Engineer: The target is a CoA-binding protein from Burkholderia, possibly one domain of it.

Target sequence: MTAISTDEVLRKILKRDCVIAVVGLSDKRYRPSYEAAAYMQQNGNRIVPLNSLLAATTVRGEPVHASLADARAALAAQGVEIGMVGVFRKSADLPPVADAAIKIAARSVWLQLGVVHGADAGKARAAGLDFVADRCVKIEHRRLFA

Starting binder: MRVRIEDDLLFDVMYHIFLQDDIDVERTEDGEMYYVLDPSVSEEARRRSFRKAEEAMRRHGLEHLIEELRRLEREVERELRRLRRR

Modelled complex:
Amino acid sequence: MTAISTDEVLRKILKRDCVIAVVGLSDKRYRPSYEAAAYMQQNGNRIVPLNSLLAATTVRGEPVHASLADARAALAAQGVEIGMVGVFRKSADLPPVADAAIKIAARSVWLQLGVVHGADAGKARAAGLDFVADRCVKIEHRRLFA
Amino acid sequence: MRVRIEDDLLFDVMYHIFLQDDIDVERTEDGEMYYVLDPSVSEEARRRSFRKAEEAMRRHGLEHLIEELRRLEREVERELRRLRRR
């Protein structure tokens, strides 16, 4: 049995998990263009924005949901499942992302560049999820699929 | 009240790192990229974010961007000093 390289794992996740929940919008006014989210949409992925303060608004043409549970419920009505839980911003006020991702039966958790959380990694992997931290999804996608 | 960022990859790194410290970088509709000068951001927080960006570049094999990051930091400091003289 041969070890699977890091790049092979990243390619697997990026090909498989095309419905991406985006966690990490703050209560600050934010700019409508999230470079990574826009890039992923332009490459055939669906972005599902999460922000409790911006719920019932629209970001990049997608409805904003208050929680992962709310997003899952809305997408289930469409026959769509969330594959990746993407975290763009660390915050002391966010619940443990691994717990939320496990509860909705997501397939992967991806923490963006500059976002690290070792305790979440162990929990997610023990539950069978793929876990990526400290990597920009746009940078990795361009590098692996350019 | 902005300082131009010239490299797209540098912008992507800065965007993620500086977001964690509530420091704005922005891309305009015509695709230009800027560091947003905000006097309310402390000197300590700004310097910390530049150090974090440099460290991220080292972790991810992007050392070729460090010189440009340092030039940008010096320009940002010069421009913030000009704003404080007013």

All structures and changes in binding discussed here are computed, not measured.

What does L19W do in the binder's first helix?

Analyst: It is predicted to be advantageous. The leucine only grazes the target's F88 and R89, while tryptophan lies against both and also reaches R31, P32 and K90. The broad ring probably fills space between two target loops. The binder's Q20 also gains a hydrogen bond to the backbone of target S91, and its D22 a salt bridge with K90. This becomes the working design.

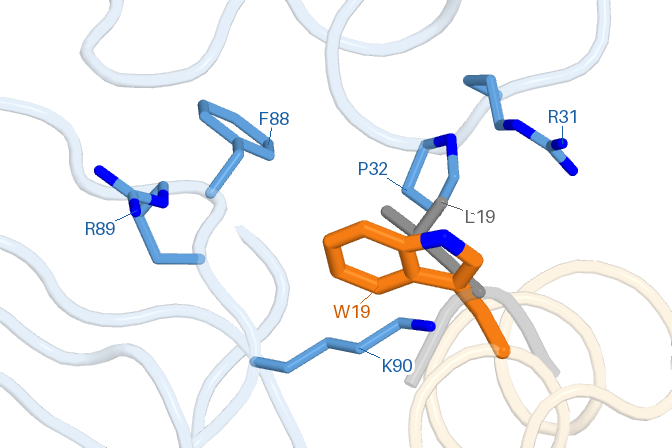
L19W beside target residues R31, P32, F88, R89 and K90, with the old side chain gray, the new one orange and the target's residues blue. Each close-up shows one of several predicted models, with close polar atoms joined by dashes; the text follows the consensus of the predictions, so the two can differ.

Engineer: And R27M, on the binder's second strand?

Analyst: That swap is expected to hurt. Arginine forms a salt bridge with the target's E35, though it also sits near the positive K138. Methionine only brushes Y30 and E35. The bridge seems to be worth more than relief from the like charge, so R27 stays.

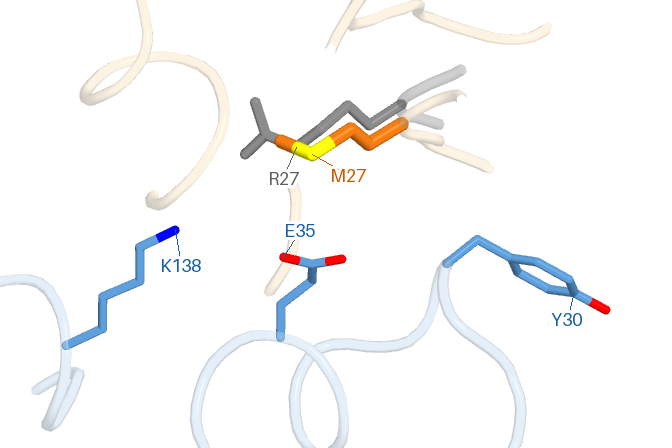
R27M with target residues Y30, E35 and K138.

Engineer: What about Q20R/D22Y, at the end of the first helix and in the following loop?

Analyst: By the model, this variant is far less likely to bind. Q20 touches the target's K90 and hydrogen-bonds to the S91 backbone, while D22 pairs with K90. The variant cannot be placed reliably, so its contacts are unknown. Adding a positive charge and removing a negative one beside a lysine is plausibly unfavorable, but neither swap can be blamed alone. Both are dropped.

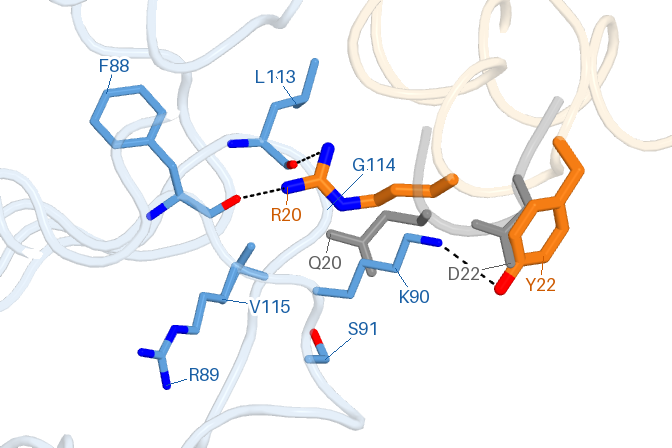
Q20R/D22Y with target residues F88, R89, K90, S91, L113, G114 and V115.

Engineer: How does Y15I fare, midway along the first helix?

Analyst: It outperforms the working design in silico and is carried forward. Tyrosine rests on the target's Y30, R31 and P32 and hydrogen-bonds to the backbone of the first two. Isoleucine gives up those bonds and contacts R31, P32 and E35. Meanwhile, binder F11 settles against E35 and binder E26 against Y30. The more compact side chain may let its neighbors sit closer.

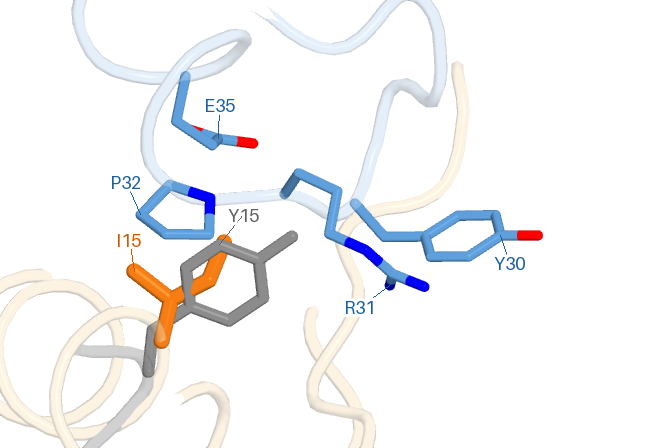
Y15I with target residues Y30, R31, P32 and E35.

Engineer: What happens with R59M in the second helix?

Analyst: It is predicted to be very damaging. Arginine makes a salt bridge with the target's D134, whereas methionine finds no lasting partner. The binder's neighboring H60 also loses a hydrogen bond to D134. An uncharged replacement apparently unsettles both interactions, so R59 is kept.

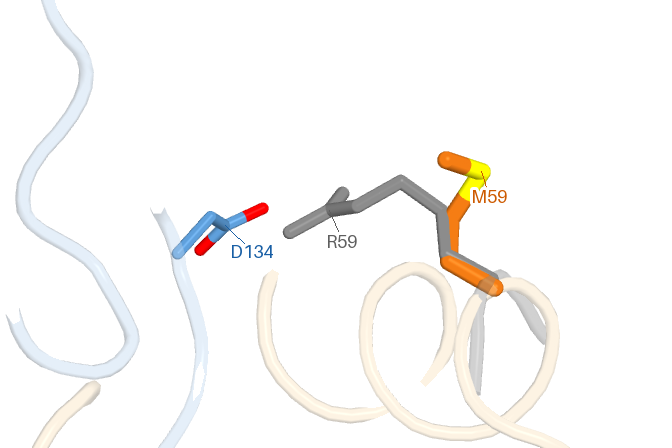
R59M with target residue D134.

Engineer: And A56E, in the same helix?

Analyst: This variant underperforms in silico. Alanine lightly touches the target's L113, while glutamate brings a negative charge close to D134. Repulsion is the likely cost, and a new contact between binder I15 and target Y30 does not make up for it. A56 remains.

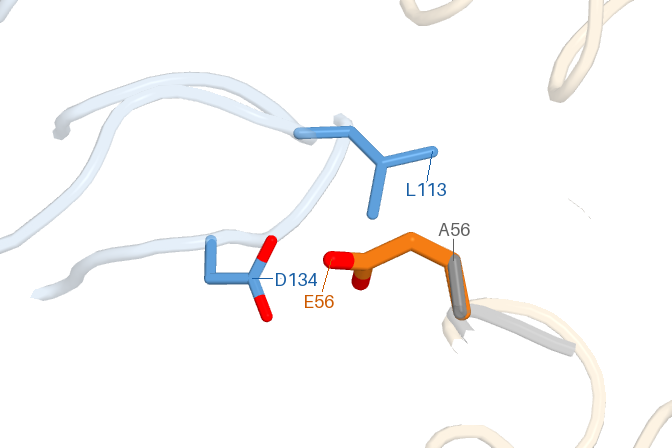
A56E with target residues L113 and D134.

Engineer: What comes of D8W/V13F, both in the first helix?

Analyst: The pair is expected to hurt. Tryptophan leans on the target's R142, which aspartate scarcely reaches, and phenylalanine keeps valine's contact with L113 while adding I139. Binder H60 also meets L113, but F11 loses target E35 and I17 loses L113. The added bulk may displace existing contacts, though the two effects cannot be separated. Neither swap is kept.

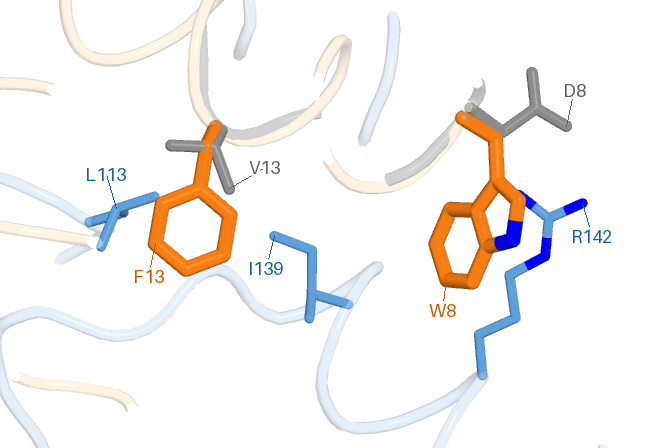
D8W/V13F with target residues L113, I139 and R142.

Engineer: What about D8E/Q20L, toward opposite ends of that helix?

Analyst: This variant is more likely to bind, by the model, and becomes the working design. Where aspartate only skims the target's R142, the longer glutamate makes a salt bridge with K138. Leucine gives up glutamine's hydrogen bond to S91, keeps K90 and adds G114. Better charge pairing and nonpolar contact could each contribute, so the credit belongs to the pair.

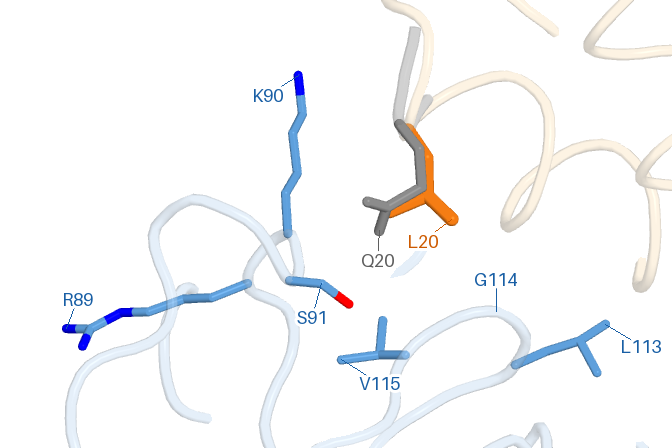
Q20L with target residues R89, K90, S91, L113, G114 and V115.

Engineer: How does A56L compare, in the second helix?

Analyst: It is predicted to be damaging and is set aside. Alanine by now rests against the target's L113. Leucine does too, but the binder's V13 loses its own contact there. With both glutamate and leucine faring worse, position 56 seems to suit a small side chain that leaves room around L113.

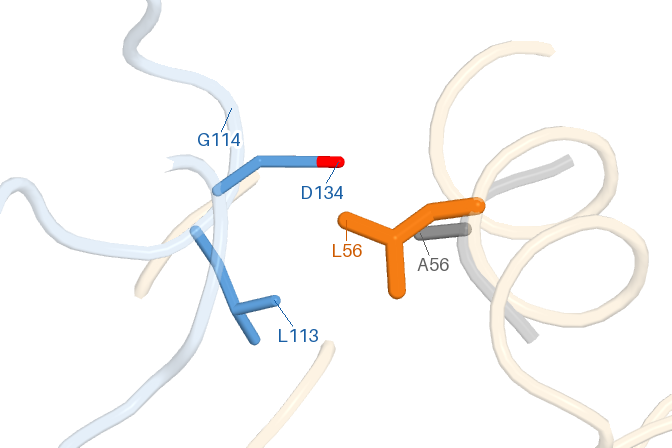
A56L with target residues L113, G114 and D134.

Engineer: And H16A/T28G/E63D, spread over the first helix, second strand and third helix?

Analyst: The combination is predicted to be tolerated, with no clear change. Histidine contacts the target's P32, F88, Q112, L113 and C136, and alanine retains only Q112 and L113. Unlike threonine, G28 engages the target, through a backbone hydrogen bond to R29. Position 63 stays out of contact, and binder E8 gains R142. Gains and losses may cancel, and the working design is unchanged.

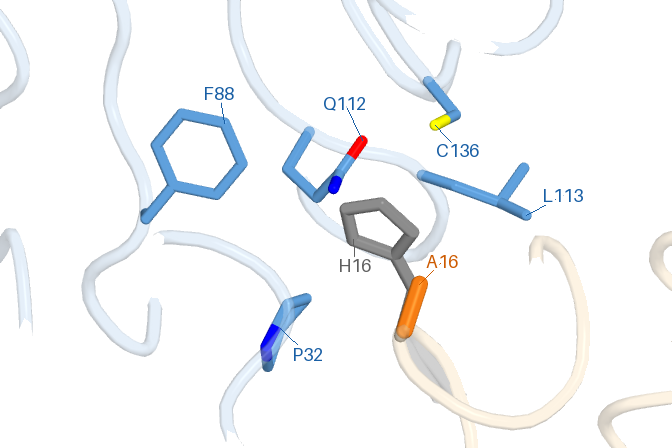
H16A with target residues P32, F88, Q112, L113 and C136.

Engineer: What if it is H16A/D24K/T28G, with position 24 in the loop before the second strand?

Analyst: That set is expected to help, and all three swaps enter the working design. A16 again keeps only the target's Q112 and L113, and G28 just brushes R29. Position 24 trades aspartate's salt bridge with R31 for lysine's contact with Y30, and binder I15 shifts from E35 to Y30. Lysine's long carbon chain may suit the aromatic ring. Comparison with the previous variant points toward D24K, but that one also carries E63D, so no swap is isolated.

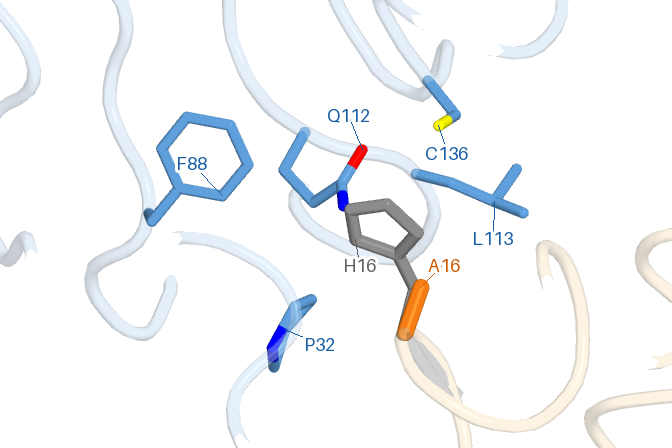
H16A, here part of H16A/D24K/T28G, with target residues P32, F88, Q112, L113 and C136.

Engineer: What does I15V do in the first helix?

Analyst: It underperforms by a wide margin in silico. Isoleucine spans the target's Y30, R31 and P32, while valine, one carbon smaller, reaches only P32. Binder E8 is no longer near the like-charged E35, but losing hold of the target loop probably matters more. I15 stays.

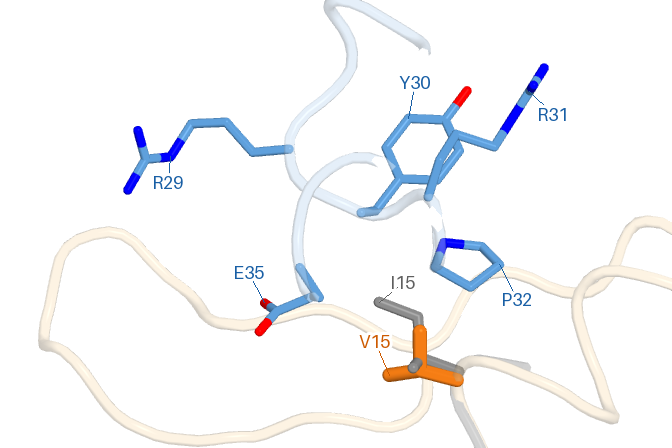
I15V with target residues R29, Y30, R31, P32 and E35.

Engineer: And D12H, a turn earlier?

Analyst: The model makes this variant much less likely to bind. Both side chains lie against the target's K138 and I139, but aspartate's salt bridge with K138 becomes a hydrogen bond. Binder L9 also loses I139, and I15 loses Y30. Although positions 8 and 12 no longer put negative charge near target E35, the charge pair appears more valuable. D12 is retained.

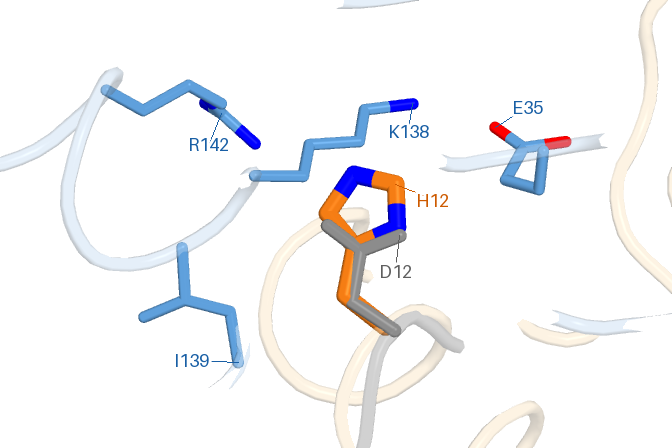
D12H with target residues E35, K138, I139 and R142.

Engineer: What about V36I, on the binder's third strand?

Analyst: It is predicted to be neutral and is not adopted. Neither valine nor isoleucine keeps up any contact with the target. Binder E26 picks up target R29, without evident benefit.

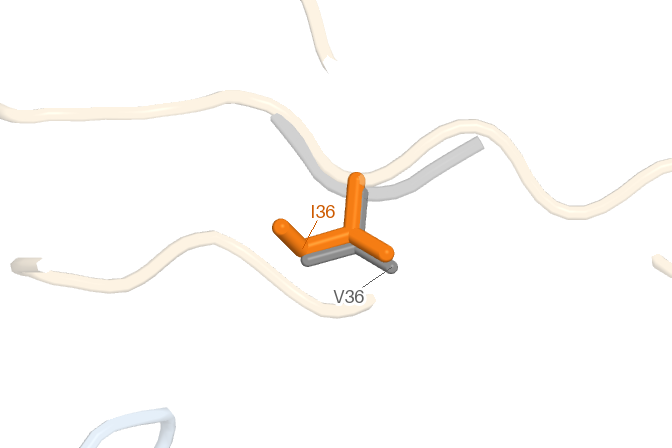
V36I, with no target residue close enough to be drawn.

Engineer: How does R59Y fare in the second helix?

Analyst: It is expected to hurt badly. Arginine's salt bridge with the target's D134 gives way to a glancing contact. Binder H60 again loses a hydrogen bond to D134, and A16 loses Q112. Tyrosine and methionine both lack arginine's positive charge, which suggests that charge is what this site needs. R59 stays.

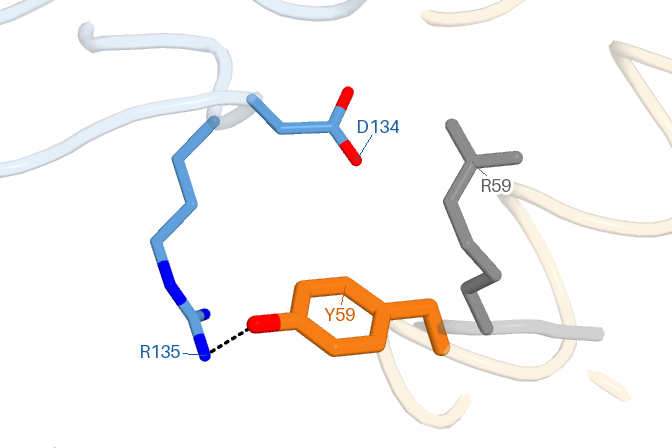
R59Y with target residues D134 and R135.

Engineer: And A16N, in the first helix?

Analyst: It performs about the same in silico, so alanine is kept. Asparagine holds on to the target's L113 and exchanges Q112 for C136, while binder A56 regains L113. The position seems to accept modest variation.

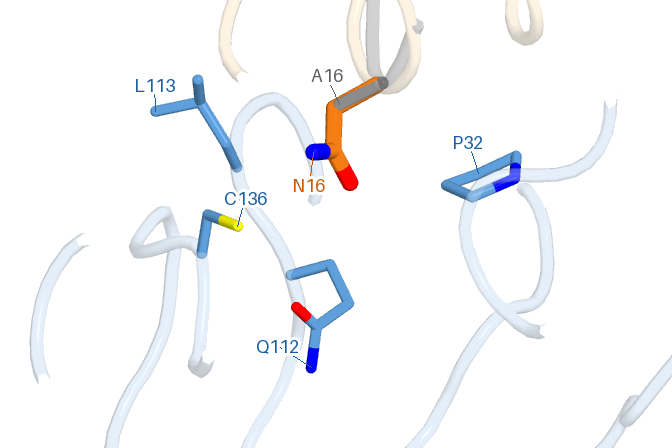
A16N with target residues P32, Q112, L113 and C136.

Engineer: What does I15M do next door?

Analyst: It is predicted to be damaging and is dropped. Methionine keeps the target's Y30 and P32 but trades R31 for E35, and binder F11 loses its contact with E35. Taken with tyrosine and valine, this suggests a matter of shape: isoleucine is long enough to span the loop yet compact enough to accommodate its neighbors.

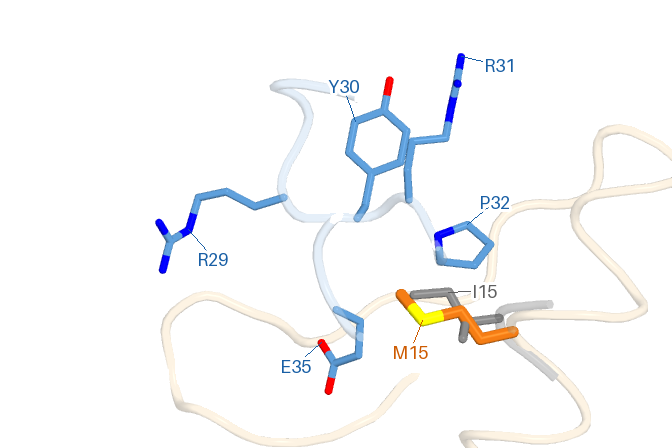
I15M with target residues R29, Y30, R31, P32 and E35.

Engineer: Which design comes out best overall?

Analyst: The one carrying D8E/Y15I/H16A/L19W/Q20L/D24K/T28G. It is predicted to bind far better than the starting design, and its interface is modelled with confidence.

Final binder: MRVRIEDELLFDVMIAIFWLDDIKVERGEDGEMYYVLDPSVSEEARRRSFRKAEEAMRRHGLEHLIEELRRLEREVERELRRLRRR

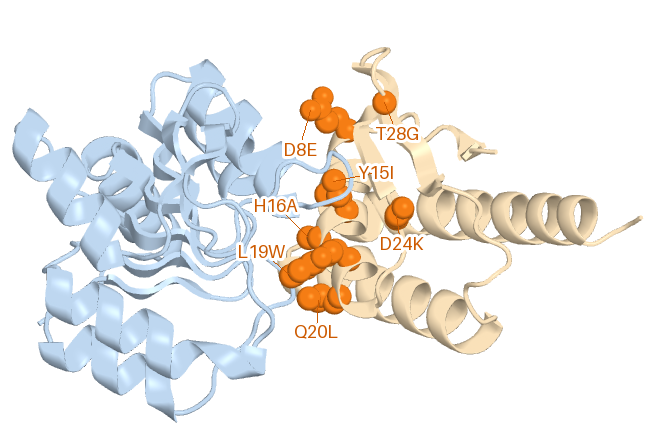
The whole final complex, with the target pale blue, the binder pale orange and side chains that differ from the start as orange spheres.

Engineer: So what does this target want from a binder?

Analyst: The predictions favor a first helix with closely fitted nonpolar side chains. Binder position 19 suits a broad aromatic that reaches from the target's R31 and P32 to F88, R89 and K90. Position 15 suits isoleucine against Y30, R31 and P32. Binder V13, A16 and I17 gather around target L113, with L9 against I139 and F11 against E35.

Around these, the predictions favor complementary charges: binder D12 with target K138, R27 with E35, and R59, supported by H60, with D134. Binder E8 pairs with K138 and R142, and D22 with K90, but these positions change only alongside others, so their individual worth is less certain. The same holds for L20, K24 and G28.

The model argues against removing the charge at 12, 27 or 59, shortening isoleucine 15 or enlarging alanine 56. It also disfavors large aromatics at 8 and 13 together, and arginine at 20 combined with tyrosine at 22. Extra contacts seem to help only when they leave the important neighboring ones in place.